Q: The starting design is a 92-residue minibinder against the 8-oxo-dGTP diphosphatase of an unclassified Candidatus Margulisiibacteriota.

Target: MKKLEVTAAIIYANGKYLIAQRPLDKSMGGLWEFPGGKVDEGESLESCLIREIQEELELVISINKHFLSVNHYEENVSLNLHSYLCSIIEGEIRLNEHIDYKWITKNEFSLFDFPQADRPIIKKLEEHQN

Starting binder: SAATAEELRRVRQANNEQREAIRAYRRAQENLGDPEQRRRIEEAYEAFRRVLAEVVRYWVRFQRNGSEEDRREFRRLMAELARRFEELRAVQ

How does it sit?

A: Helix 1 lays V11, R12 and N15 against the target's P23–D25 loop, then Q18, R19, I22 and R26 along target residues L95–Y101. From helix 2, R49 forms a salt bridge with target D100, V56 rests on target G30, and W59 holds target L24. All structures and outcomes here are computed predictions, judged at the interface, and none is measured.

Q: The first step is A53K, at a helix 2 position with no steady target contact. What happens?

A: It scores far below the starting design. The lysine finds no lasting partner, the pose shifts, and binder N15 and Q18 lose their packing on target I99. A long, charged side chain may be hard to accommodate here.

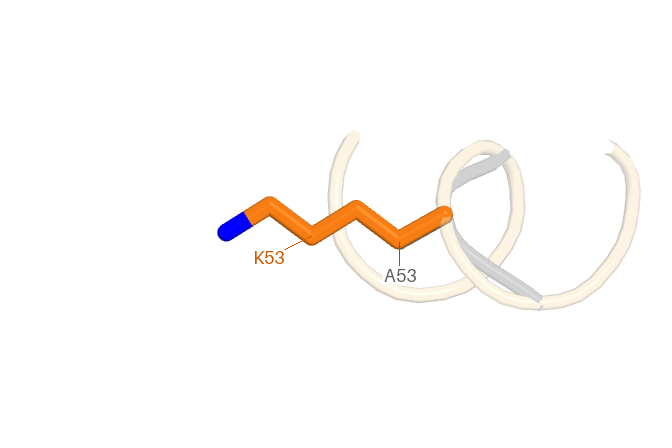
A53K, with the old binder overlaid on the new pose, in the close-up colours of gray for the old side chain, orange for the new and blue for target residues, none near enough here to draw. Dashes in these pictures mark polar contacts in a single prediction; the discussion ignores those that don't recur across predictions.

Q: Binder R19 hydrogen-bonds to the backbone of target E97 and H98 and packs on E97 and I99. What about R19I?

A: The mutation is predicted to be strongly deleterious. Isoleucine only grazes target L95–H98, probably because it lacks arginine's reach and hydrogen-bond donors.

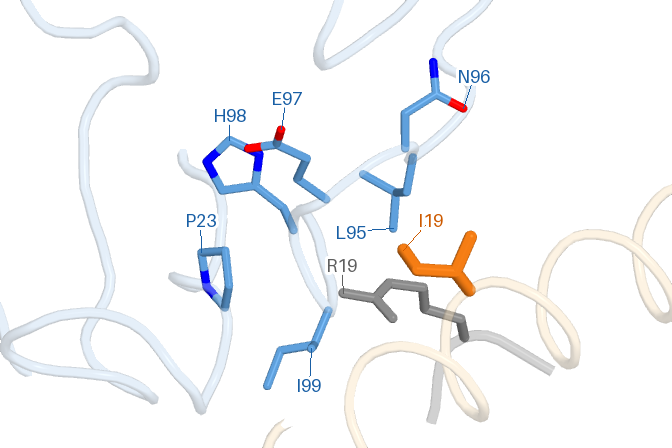
R19I beside target P23 and L95–I99.

Q: Next come N15A and N65S. N15 packs on target P23, L24 and I99 and hydrogen-bonds to D25 and the L24 backbone; N65 has no steady contact.

A: The pair comes out behind in the prediction. A15 merely touches target D25, S65 stays out of contact, and the pose shifts. The lost hydrogen bonds are the likelier cause, though this step cannot separate the mutations.

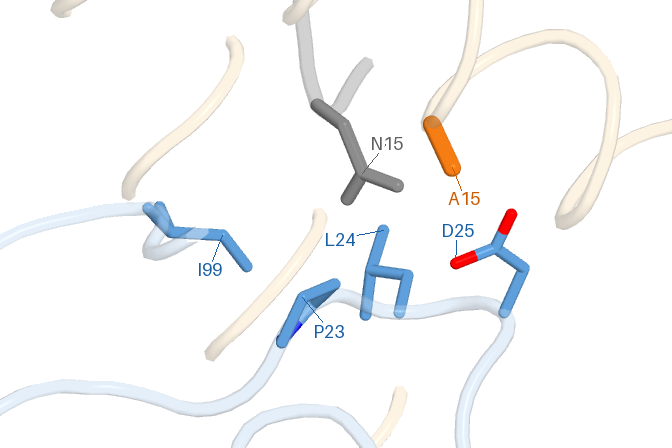
N15A with target P23, L24, D25 and I99.

Q: And A14E with R26S? A14 brushes target L24, while R26 lies against target Y101.

A: That scores far below the starting design, still the current lead. No reliable pose emerges, so neither new contacts nor a culprit can be identified.

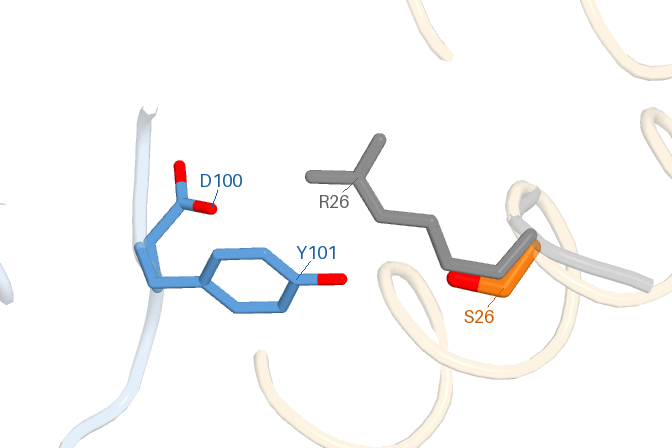
R26S, overlaid on the earlier pose, near target D100 and Y101.

Q: How does R49L fare, replacing the salt-bridge partner of target D100?

A: It falls far behind in the prediction. Leucine makes no steady contact, which suggests that the aspartate needs a long, positively charged partner.

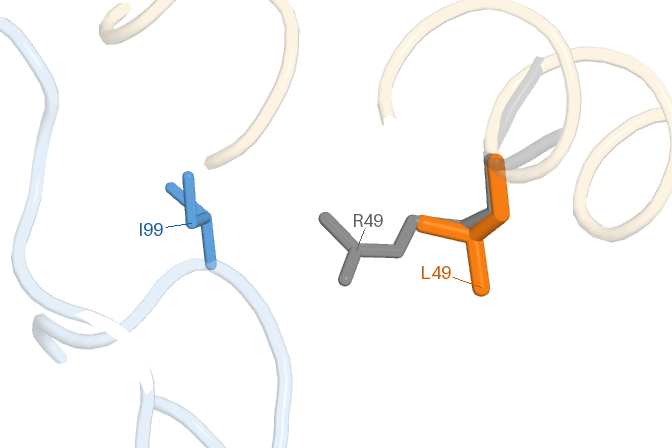
R49L near target I99, with the old binder overlaid on the new pose.

Q: V11 packs on target L24 and D25, and V56 on target G30. What do V11I and V56A do together?

A: They score below the current lead. I11 keeps both contacts, but A56 leaves target G30 and hardly reaches L24, and binder R19 loses its bond to target H98. Alanine may be too small, although the isoleucine could also contribute.

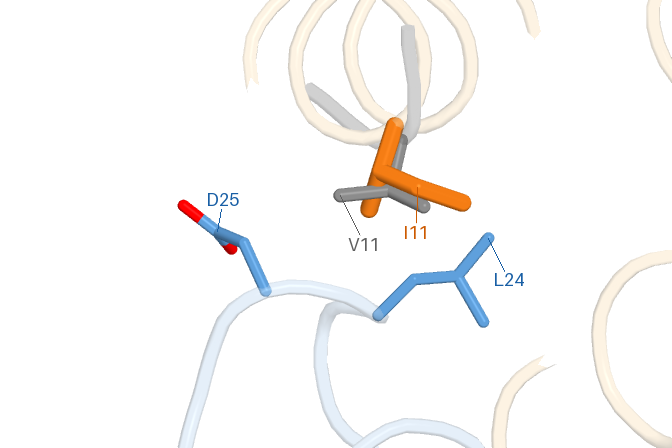
V11I against target L24 and D25.

Q: What about R26M, at the residue resting on target Y101?

A: It is predicted to be neutral and is not kept. Methionine also packs on the tyrosine, so a long side chain seems to serve here even without a charge.

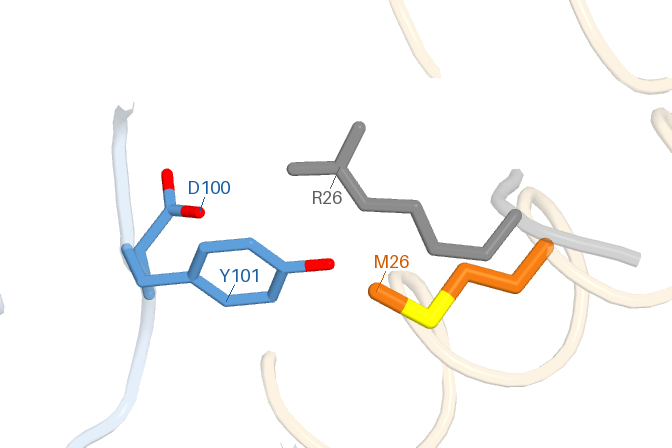
R26M beside target D100 and Y101.

Q: R50, in helix 2, has no steady target contact. What does R50S do?

A: It scores above the starting design and becomes the current lead. Serine makes no steady contact either, so the contacts do not explain the gain.

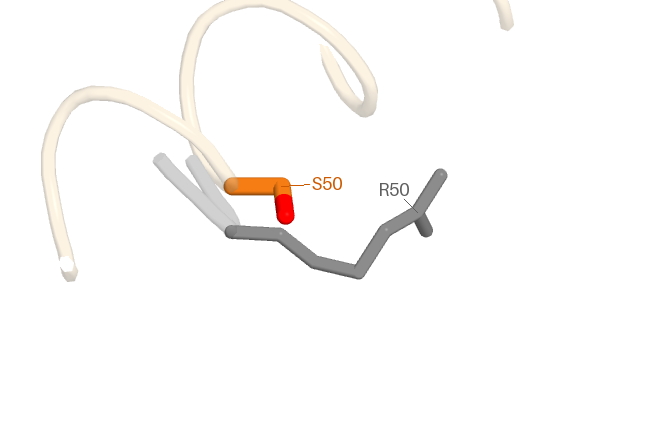
R50S, with no target residue close enough to draw.

Q: Now R49F with L52V. In the current lead, R49 hydrogen-bonds to target Q21 besides pairing with D100, and L52 lightly touches target L24.

A: The combination is predicted to be strongly deleterious. F49 only skims target D100, and V52 loses contact. Phenylalanine cannot replace arginine's polar bonds, a plausible cause given R49L, but L52V may share the blame.

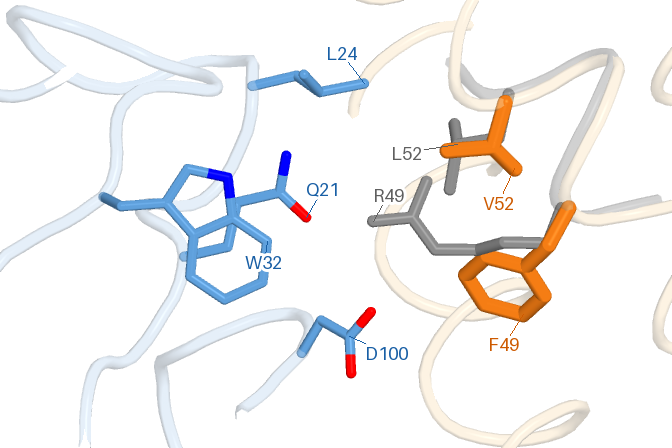
R49F and L52V with target Q21, L24, W32 and D100.

Q: What does A53K do with S50 in place? The alanine still has no steady contact.

A: It again scores far below the current lead. Lysine gains no partner, and the contacts offer no explanation.

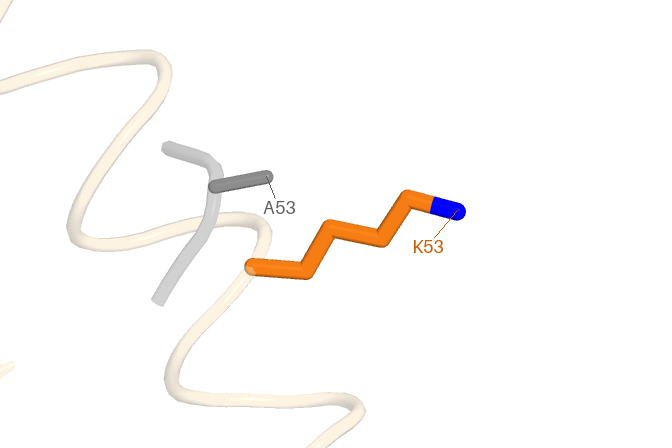
A53K, with no target residue within drawing distance.

Q: Next are N15E and R26E. N15 bonds to target L24 and D25, and R26 now both packs on and hydrogen-bonds to target Y101.

A: This variant comes out far behind in the prediction. E26 keeps both interactions with the tyrosine. E15 still hydrogen-bonds to the loop but brings negative charge close to target D25, so repulsion is a likely contributor, though it is not isolated.

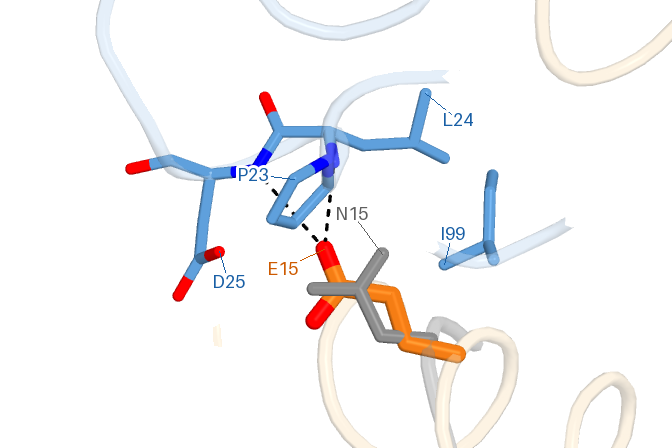
N15E among target P23, L24, D25 and I99.

Q: And V56N, at the valine lying on target G30?

A: It scores far below the current lead. Asparagine touches target L24 instead, and binder N15 loses its packing on that leucine. A polar amide probably suits this nonpolar patch poorly.

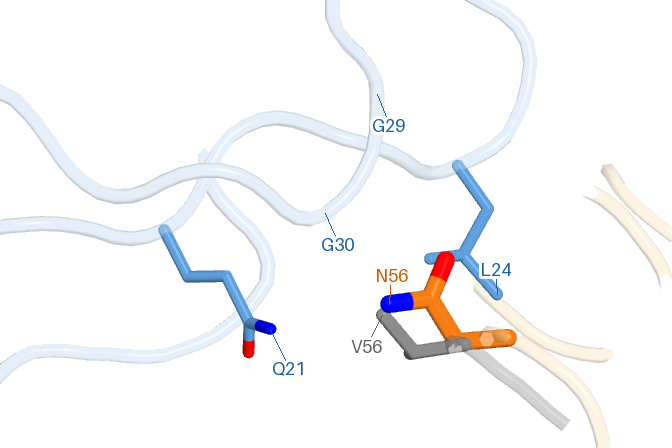
V56N with target Q21, L24, G29 and G30.

Q: What about N15A with R26K, changing the residues bonded to the target's P23–D25 loop and Y101, respectively?

A: Together they are predicted to be deleterious. The pose shifts, and A15 touches only target D25. Binder K26 leaves Y101 for a salt bridge with target E58 and hydrogen bonds to L95 and N96, near the like-charged R94. The earlier N15A variant also moved, which points tentatively to the alanine.

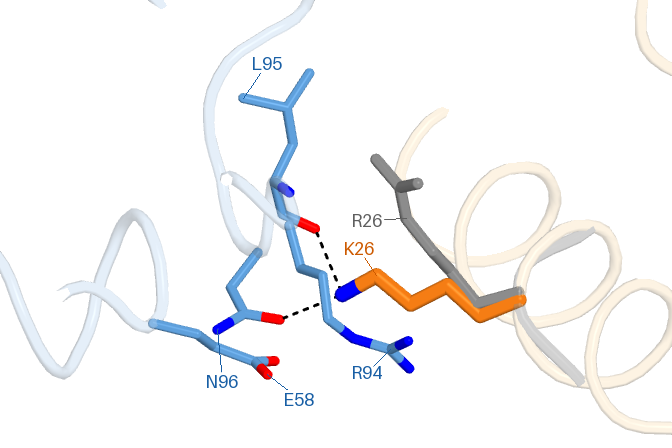
R26K near target E58, R94, L95 and N96, with the old binder overlaid on the new pose.

Q: How does N15H fare, in place of the asparagine that touches both target L24 and I99?

A: It ends up far behind in the prediction. Histidine still bonds to target D25 but loses L24 and I99, and in the shifted pose binder R19 loses its backbone bonds. The ring seems a poor fit where the smaller amide sat.

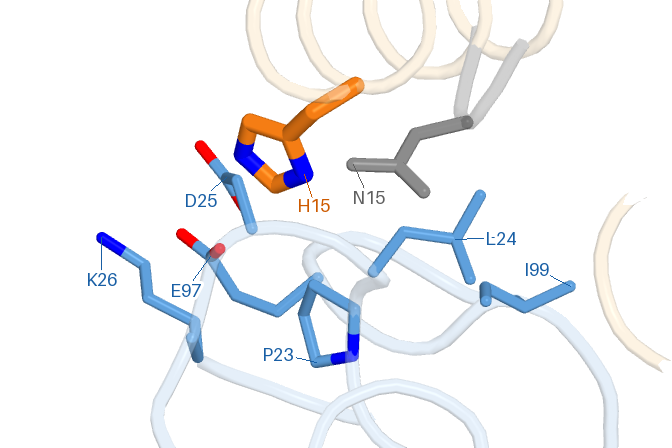
N15H with target P23–K26, E97 and I99.

Q: What does R19L do to the arginine's hold on the backbone of target E97 and H98?

A: It scores below the current lead. Leucine packs on target L95 and I99 but makes no hydrogen bonds. As with isoleucine, nonpolar contact apparently cannot replace them.

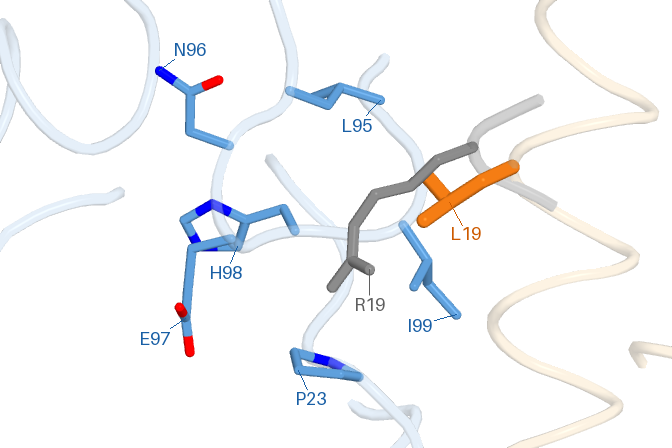
R19L beside target P23 and L95–I99.

Q: And V11H, where valine packs on target L24 and D25?

A: It is predicted to be strongly deleterious, and no dependable pose is found. Histidine may be too bulky or polar for this spot, but there are no contacts to confirm that.

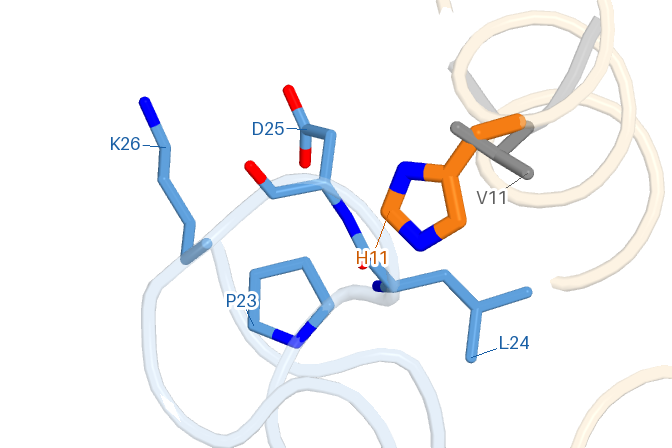
V11H, overlaid on the earlier pose, next to target P23–K26.

Q: Now R26K with Q63R. R26 packs on and bonds to target Y101; Q63, in helix 2, has no steady contact.

A: The pair comes out ahead in the prediction and becomes the current lead, retaining S50. K26 preserves both interactions with the tyrosine, and R63 has no steady partner. The contacts neither explain the gain nor assign it to one mutation.

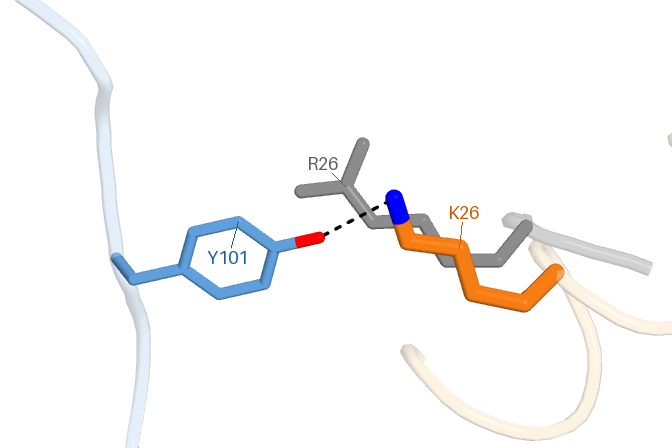
R26K against target Y101.

Q: What does N15A do alone on this lead? The asparagine still touches target P23, L24, D25 and I99.

A: It scores far below the current lead. Alanine contacts only target D25, the pose shifts, and binder Q18 loses its bond to the target I99 backbone. With the mutation isolated, N15 looks like an anchor that keeps helix 1 aligned.

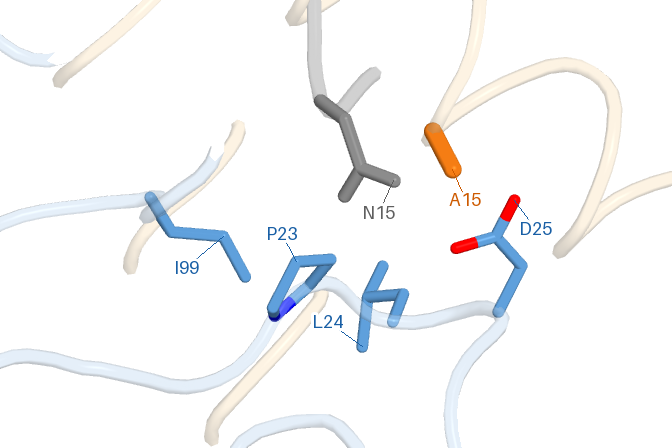
N15A beside target P23, L24, D25 and I99.

Q: And V11I with V56A on this lead? V11 packs on target L24 and D25, and V56 now on target L24 and G30.

A: They fall far behind in the prediction. Each touches only target L24, and as the pose shifts, binder N15 loses target P23 and I99. The valines may help seat the helices, but their separate roles remain unresolved.

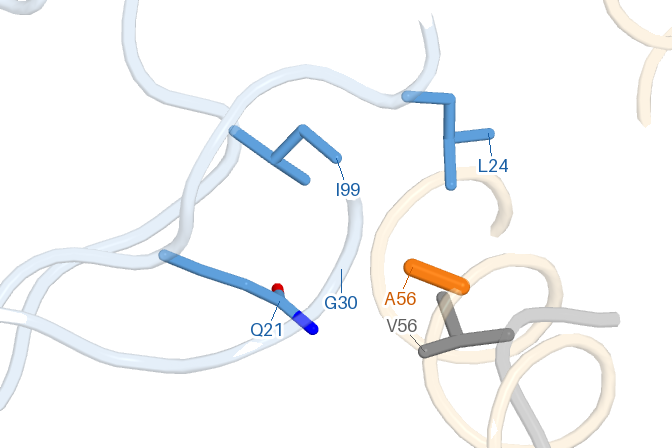
V56A with target Q21, L24, G30 and I99.

Q: Which design is best overall?

A: The one carrying R26K, R50S and Q63R, which scores above the start and has a confidently predicted interface.

Final binder: SAATAEELRRVRQANNEQREAIRAYKRAQENLGDPEQRRRIEEAYEAFRSVLAEVVRYWVRFRRNGSEEDRREFRRLMAELARRFEELRAVQ

It retains the main starting contacts. Binder V60 also packs on target L31, R64 pairs with target D113, and R23 bonds to the target L95 backbone. Like charges sit close in two places: binder R23 by target R94, and binder E30 by target E92.

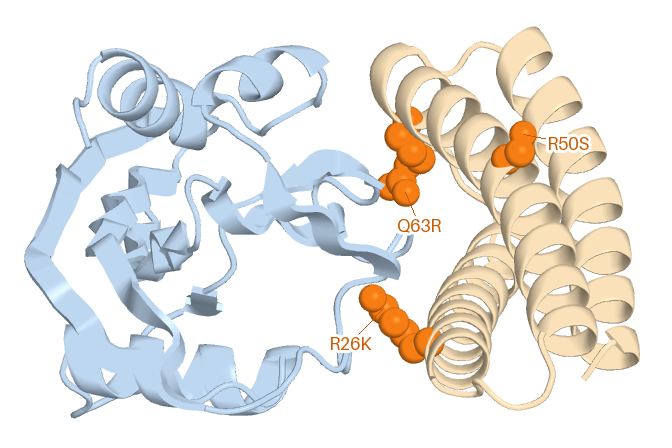
The final complex, with the target pale blue, the binder pale orange and the side chains changed from the start as orange spheres.

Q: What does this target want from a binder?

A: The predictions favor asparagine at binder position 15, bonding to target L24 and D25 while reaching I99. They favor arginine at 19 for the backbone around target E97, and at 49 for target D100 and Q21. Compact, nonpolar valines suit 11 and 56, around target L24. Position 26 is more tolerant, with arginine, methionine or lysine able to lie along target Y101. Q18, I22 and W59 also sit in the modelled interface, but their alternatives are untested.

The predictions disfavor hydrophobic replacements at 19 and 49, alanine or histidine at 15 and probably negative charge there, histidine at 11, asparagine at 56 and lysine at 53. Positions without steady contacts also deserve attention, since serine at 50 improves the predicted outcome on its own.